Sequence variation in a nanobody designed against a putative pre-16S rRNA nuclease

The surface of the putative pre-16S rRNA nuclease covered by the nanobody spanned a stretch of strand and the neighbouring helices, and mixed aliphatic, polar and charged side chains.

Target sequence: MKRYIALDIGDVRIGVARSDIMGIIASPLETINRKKVKSVKRIAEICKENDTNLVVVGIPKSLDGEEKRQAEKVREYIEKLKKEIENLEIIEVDERFSTVIADNILKELNKNGAIEKRKVVDKVAASIILQTYLDMKK

Starting nanobody sequence: QVQLQESGGGLVQAGGSLRLSCAASGTTDNIFYMGWYRQAPGKERELVAGITVFRRAEYADSVKSRFTISRDNAKNTVYLQMNSLKPEDTAVYYCAASTFDNTDEYYWGQGTQVTVSS

The predicted pose of the binder on its target:
Amino acid sequence: MKRYIALDIGDVRIGVARSDIMGIIASPLETINRKKVKSVKRIAEICKENDTNLVVVGIPKSLDGEEKRQAEKVREYIEKLKKEIENLEIIEVDERFSTVIADNILKELNKNGAIEKRKVVDKVAASIILQTYLDMKK
Amino acid sequence: QVQLQESGGGLVQAGGSLRLSCAASGTTDNIFYMGWYRQAPGKERELVAGITVFRRAEYADSVKSRFTISRDNAKNTVYLQMNSLKPEDTAVYYCAASTFDNTDEYYWGQGTQVTVSS
């Protein structure tokens, strides 16, 4: 059985998540800063390190003008990934609600805390994207 | 840093029940996964049950029908309800937690003894 990698692809940062080998639990893995590293190369490294070519990507399915542009950017990025990663298998998941769900979970954790939770939202959103896919396969 | 405090262990007769609790303190606003491991004398520490901040749970096969894990995100507390206990469940039970920053690195509690007599 193989792990799944999930990506929440943004303009500045990419949230990365990984499944367990049994495909039950999605976990946040890292946040890639596209301004500081060659992100396509880093994702290829992550796939090799996890012995997988299975990549779940969040794509907005309900499109207005802004969401359509974002979806086009994501699909262009996917084409770059396909050139770098041989036999890449892309699985698209509707990501419209992942940030809202992430924010709500982080509010539960920070109910009495002072620490800003914004800095982990990308990883959590990627985990939600992946967990959504894993739950659908059941 | 995260500190974990277990409670609820003890001596129980076979067929009985116990409920373990583990409260996290310290820097708890980024805890992703909480779970229970156990170690019997002469054996390696093994997973019993774990649960993510999304409340998605996993269980060892030996306990799936008898144990239930749950989590209160607001209190950063995880619970293990152990029913139909067997002598084979005798072990020290350790709470474990990981954070969003590094889900492969666990914080550990001191452990609580569960002893199941025949």
């Amino acid at each position: 059985m193989k792990r799944y990698i999930a990506l929440d692809i943004g303009d500045v940062r990419i949230g990365v998540a990984r499944s367990d080998i049994m495909g039950i639990i999605a976990s946040p893995l890292e946040t890639i800063n596209r301004k500081k590293v060659k992100s396509v190369k880093r994702i290829a490294e992550i796939c090799k390190e996890n012995d997988t070519n299975l990549v779940v990507v969040g794509i907005p399915k309900s499109l207005d003008g802004e969401e359509k542009r974002q979806a086009e950017k994501v699909r262009e990025y996917i084409e770059k990934l396909k050139k770098e990663i041989e036999n890449l298998e892309i699985i698209e998941v509707d990501e419209r609600f992942s940030t809202v769900i992430a924010d709500n979970i982080l509010k539960e954790l920070n109910k009495n805390g002072a620490i800003e939770k914004r800095k982990v939202v990308d990883k959590v959103a990627a985990s939600i994207i992946l967990q959504t896919y894993l739950d659908m396969k059941k | 840093q995260v500190q974990l405090q277990e409670s609820g262990g003890g001596l129980v007769q076979a067929g009985g029940s116990l409920r373990l609790s583990c409260a996290a303190s310290g820097t708890t606003d980024n805890i992703f996964y909480m779970g229970w491991y156990r170690q019997a004398p002469g054996k390696e520490r093994e997973l019993v049950a774990g649960i993510t901040v999304f409340r998605r749970a996993e269980y060892a096969d030996s306990v799936k029908s008898r144990f239930t894990i749950s989590r209160d995100n607001a209190k950063n507390t995880v619970y293990l309800q152990m029913n139909s206990l067997k002598p084979e469940d005798t072990a020290v039970y350790y709470c474990a937690a990981s954070t969003f920053d590094n889900t492969d690195e666990y914080y550990w509690g001191q452990g609580t003894q569960v002893t199941v007599s025949s």

All structures and mutational effects came from computational prediction, and none was measured. Residues were numbered sequentially along each chain, without an antibody scheme. Each nanobody mutant was made from, and compared with, the best design so far, termed the current lead.

The first mutant combined Glu58Leu in CDR2 with Phe100Ala in CDR3. Glu58 had lain near the like-charged target Asp20, and Phe100 against target Pro28, Leu106, Leu109, Val120 and Val124. Judged against the starting design, its predicted hold was far firmer, and it became the current lead. Leu58 contacted target Asp20, Met22 and Ile24, while Ala100 kept only a backbone hydrogen bond to target Lys123. Relief of charge repulsion may have helped, but the mutations were not tested separately.

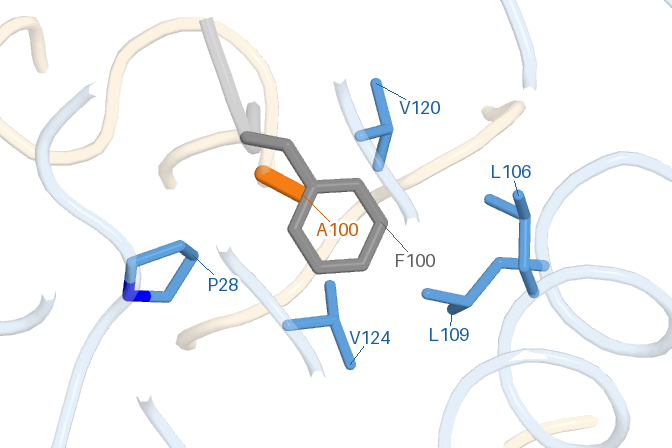
Phe100Ala, with the old side chain gray, the new one orange, and target Pro28, Leu106, Leu109, Val120 and Val124 blue. Only one of the repeated predictions is pictured each time, with dashes for its possible hydrogen bonds; the text counts only contacts that most of the models share.

Phe54Tyr added a hydroxyl to a CDR2 ring nestled among target Ile105, Ser127, Ile128 and Gln131. In the models, this mutant seemed to bind far less strongly than the current lead. It could not be placed reliably, perhaps because the largely nonpolar site accommodated the hydroxyl poorly.

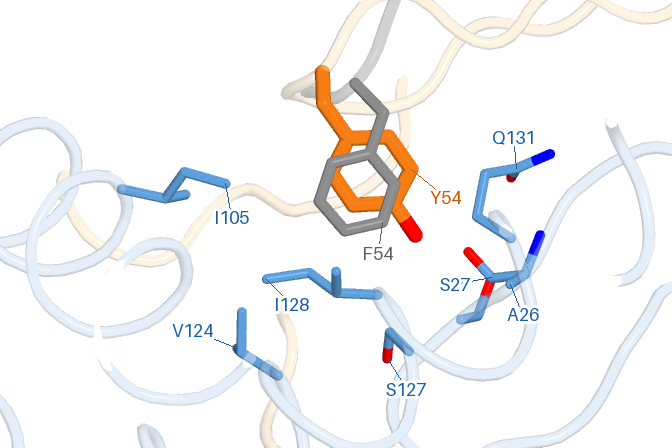
Phe54Tyr overlaid on the earlier pose, with target Ile105, Ser127, Ile128 and Gln131.

Asp101Trp and Thr103Gln altered CDR3, where Asp101 had formed a backbone hydrogen bond to target Lys123 and Thr103 had touched target Ser27 and Pro28, hydrogen-bonding to the latter's backbone. The pair greatly impaired predicted binding. No dependable complex emerged; either larger side chain may have crowded the interface.

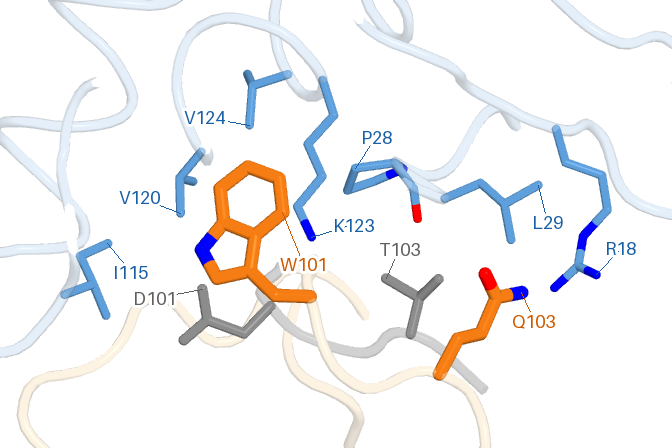
Asp101Trp and Thr103Gln overlaid on the earlier pose, with target Arg18, Pro28 and Lys123.

Asn30Phe in CDR1 was paired with Arg56His in CDR2. Asn30 had touched target Ile115 and shared a backbone hydrogen bond with target Leu109; Arg56 had contacted target Gln131 and formed a salt bridge with target Asp135. Computed binding went down. Phe30 reached target Leu109, Val120 and Val124, but His56 offered a hydrogen bond in place of the salt bridge, and nanobody Phe54 lost contact with target Ser127 and Gln131. These losses may have outweighed the new packing.

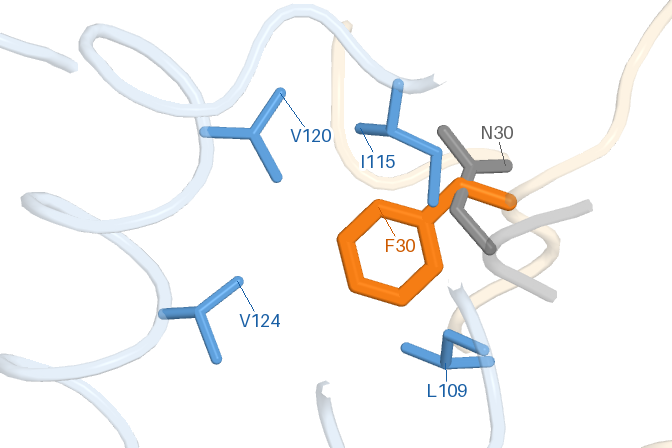
Asn30Phe with target Leu109, Ile115, Val120 and Val124.

Ala100Gln replaced a residue whose only contact was its backbone hydrogen bond to target Lys123. Relative to the current lead, the modelled hold was far looser. The binding mode was uncertain, but a polar amide plausibly suited the hydrophobic patch once occupied by phenylalanine poorly.

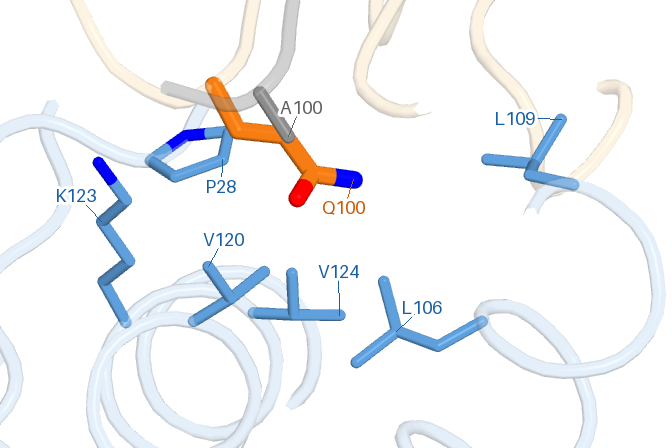
Ala100Gln with target Leu109, Val120, Lys123 and Val124.

Ala100Leu placed an aliphatic side chain at the same backbone-bonded position. This mutant appeared, by prediction, to bind about as strongly as the current lead, so alanine stayed. Leu100 kept the hydrogen bond and met target Val120 and Val124, while nanobody Asp101 lost its backbone bond to target Lys123. Tolerance of leucine suggested that glutamine's drawback was polarity more than size.

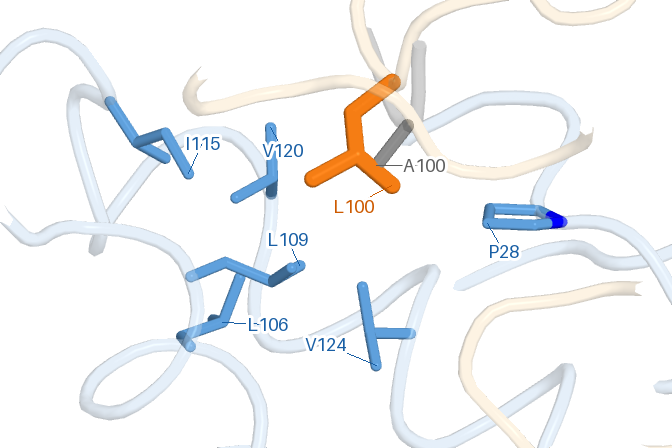
Ala100Leu with target Pro28, Leu109, Val120 and Val124.

Thr52Asn changed a CDR2 residue that had rested against target Ile25. It improved predicted binding and was carried forward. Asn52 hydrogen-bonded to target Gln131 and the backbone of target Ala26, and nanobody Phe32 gained contact with target Ser127. The amide probably reached polar partners that the shorter threonine could not.

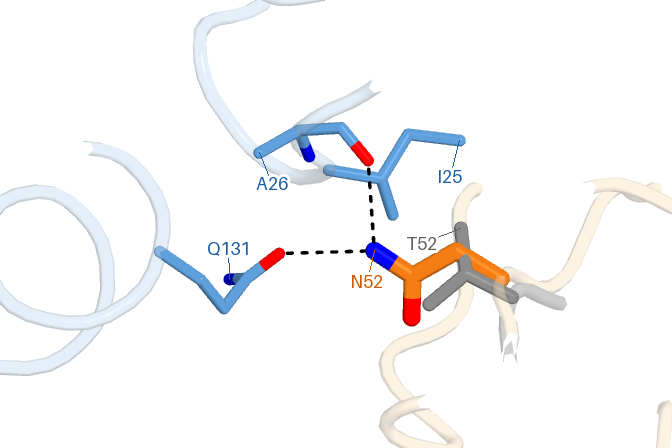
Thr52Asn with target Ile25, Ala26 and Gln131.

Thr103Ser removed a methyl group from the residue that touched target Pro28 and hydrogen-bonded to its backbone. Computed binding stayed put, and the current lead was unchanged. Ser103 lost the packing but kept the bond, suggesting that the hydroxyl mattered more than the methyl.

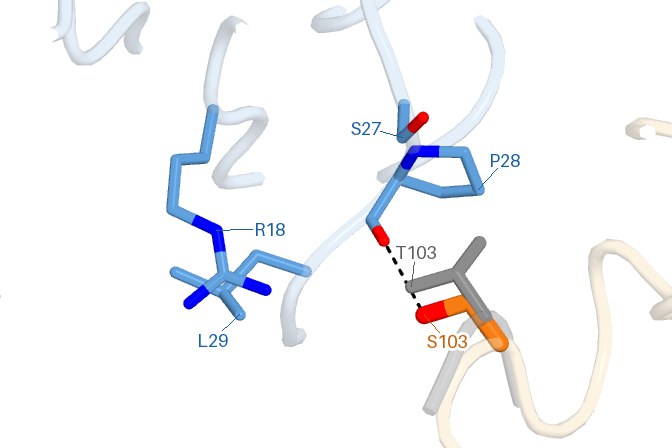
Thr103Ser with target Arg18, Ser27, Pro28 and Leu29.

Asn52Trp substituted an indole for the amide bonded to target Ala26 and Gln131. Compared with the current lead, the expected hold was far looser. No credible placement was obtained; tryptophan was probably too bulky and unable to reproduce the hydrogen bonding.

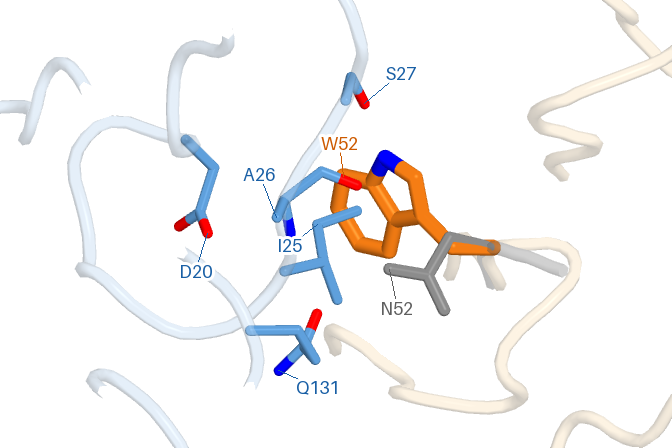
Asn52Trp overlaid on the earlier pose, with target Ile25, Ala26 and Gln131.

Phe32Leu in CDR1 accompanied Asp104Ser in CDR3. Phe32 had lain against target Ser27, Pro28, Val124 and Ser127, and Asp104 had formed a salt bridge with target Arg18. The mutant seemed to bind far less strongly in the predictions, which left its orientation unresolved. Loss of the ring, the charge or both could have been responsible.

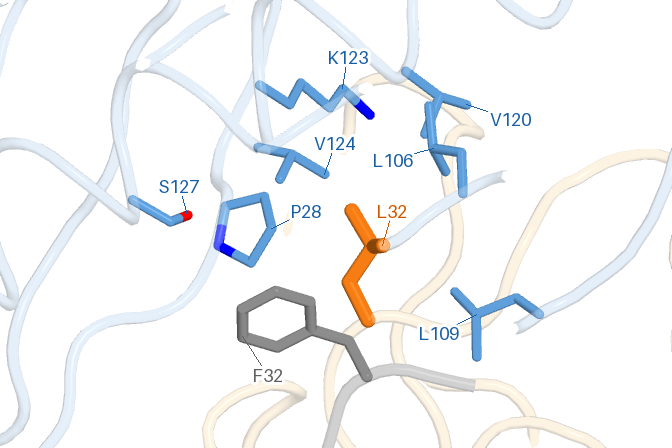
Phe32Leu with target Pro28, Val124 and Ser127.

Phe32His changed the same ring, together with Val53Asp at a CDR2 position touching target Ile105 and Leu109. The combination severely impaired modelled binding. No reliable contacts could be assigned, although both mutations brought polar groups to hydrophobic surfaces, where shedding water was likely to be costly.

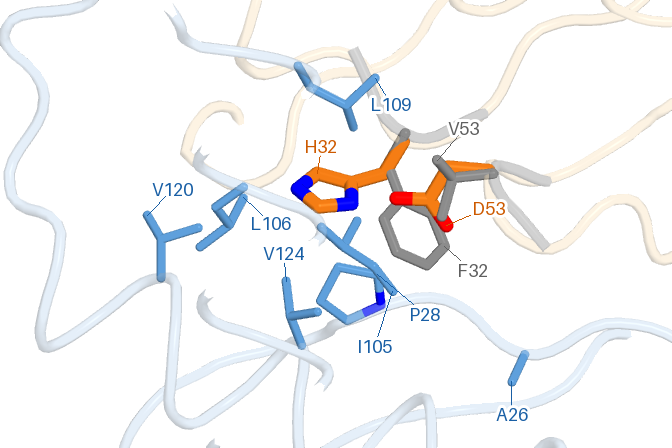
Phe32His and Val53Asp overlaid on the earlier pose, with target Pro28, Ile105, Leu109 and Val124.

Asp29Asn neutralized a CDR1 residue adjoining target Gly113. Predicted binding held steady, and aspartate was retained. Asn29 touched target Asn112 instead; the charge, which had no salt-bridge partner in this lead, apparently contributed little.

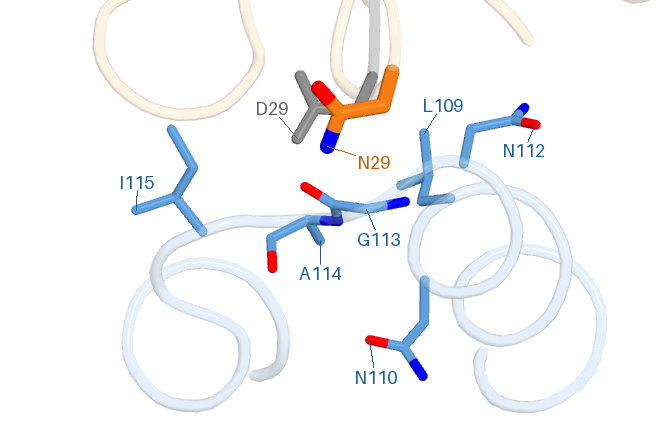
Asp29Asn with target Asn110, Asn112 and Gly113.

Asn30Ile was combined with Thr103Ser. Asn30 had only grazed target Leu106, Leu109, Asn110 and Val120 in this lead, while Thr103 still engaged target Pro28. The mutant's computed hold was firmer, and it became the current lead. Ile30 settled against target Leu109, Val120 and Lys123, and Ser103 preserved threonine's contacts. Target Lys123 gained a salt bridge with nanobody Asp29 and lost its backbone hydrogen bonds with CDR3. Because Thr103Ser alone had been neutral, the gain probably came from isoleucine fitting the hydrophobic patch.

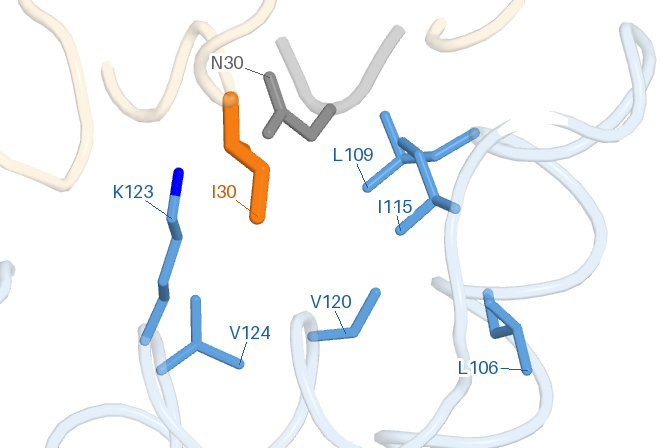
Asn30Ile with target Leu109, Val120 and Lys123.

Asp29Ile and Ser103Trp replaced the carboxylate paired with target Lys123 and the hydroxyl bonded to target Pro28. As modelled, this mutant appeared to bind less strongly than the current lead. Ile29 made no persistent contact, Trp103 lay against target Arg18 and Pro28 without the hydrogen bond, and nanobody Asp104 lost its salt bridge to that arginine. The added bulk presumably failed to repay the lost polar interactions.

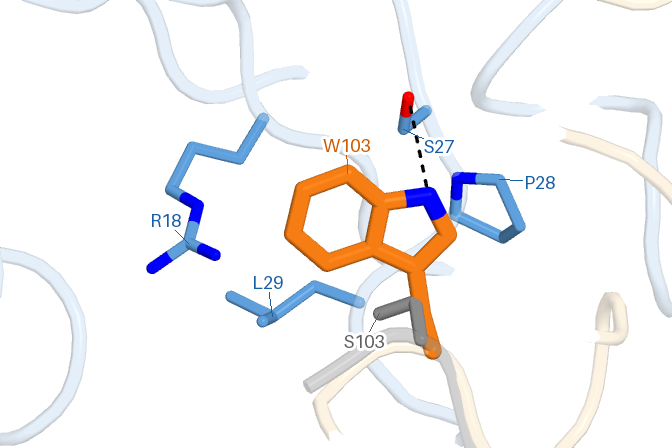
Ser103Trp with target Arg18, Ser27, Pro28 and Leu29.

Asn52Met changed the residue that touched target Ile25 and hydrogen-bonded to target Ala26 and Gln131. It sharply impaired predicted binding. Met52 merely rested against target Gln131, and nanobody Asp29, Ile30 and Phe32 also lost contacts. Together with the threonine and tryptophan results, this suggested that the site favored a compact amide.

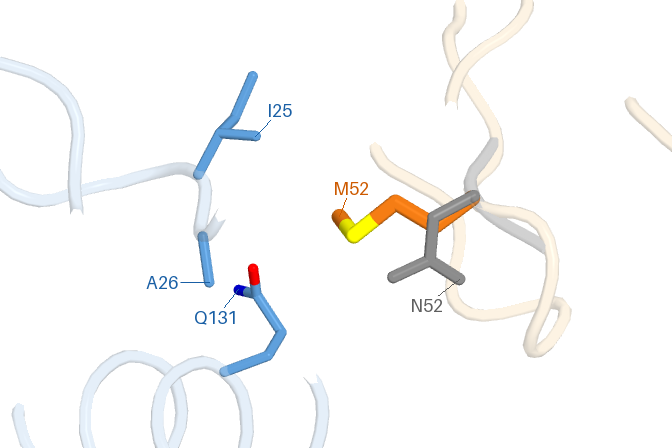
Asn52Met, with the earlier nanobody overlaid on the new pose, beside target Ile25, Ala26 and Gln131.

The best design overall carried Asn30Ile, Thr52Asn, Glu58Leu, Phe100Ala and Thr103Ser. Its interface was modelled with confidence, and its predicted binding far exceeded that of the starting nanobody.

Final nanobody sequence: QVQLQESGGGLVQAGGSLRLSCAASGTTDIIFYMGWYRQAPGKERELVAGINVFRRALYADSVKSRFTISRDNAKNTVYLQMNSLKPEDTAVYYCAASTADNSDEYYWGQGTQVTVSS

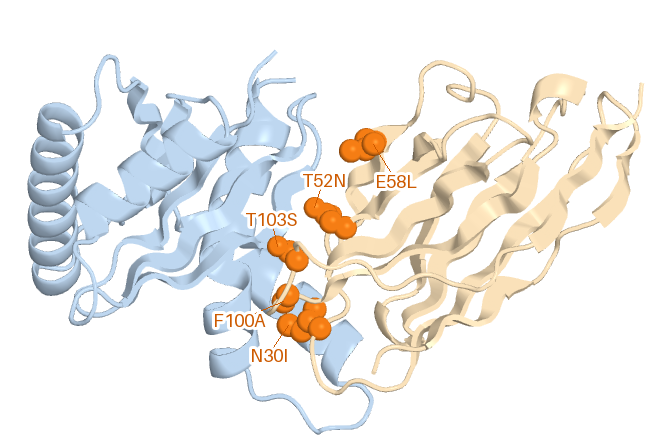
The final complex, with the target pale blue, the nanobody pale orange and the mutated side chains as orange spheres.

The predictions favored a binder with a nonpolar core and closely matched polar contacts. The clearest preferences were for Asn52, hydrogen-bonding to target Ala26 and Gln131, and Phe54, lying against target Ile105 and Ile128. Aliphatic Ile30 suited target Leu109 and Val120. Position 100 accepted alanine or leucine, and position 103 either serine or threonine for the backbone of target Pro28. Evidence from paired mutations, and therefore less certain, supported hydrophobic Phe32, Val53 and Leu58, along with salt bridges from nanobody Asp29, Arg56 and Asp104 to target Lys123, Asp135 and Arg18, respectively. The predictions disfavored tyrosine at 54, glutamine at 100 and large hydrophobic residues at 52, and more tentatively bulk at 103, polar residues at 32 or 53, and a negative charge beside target Asp20.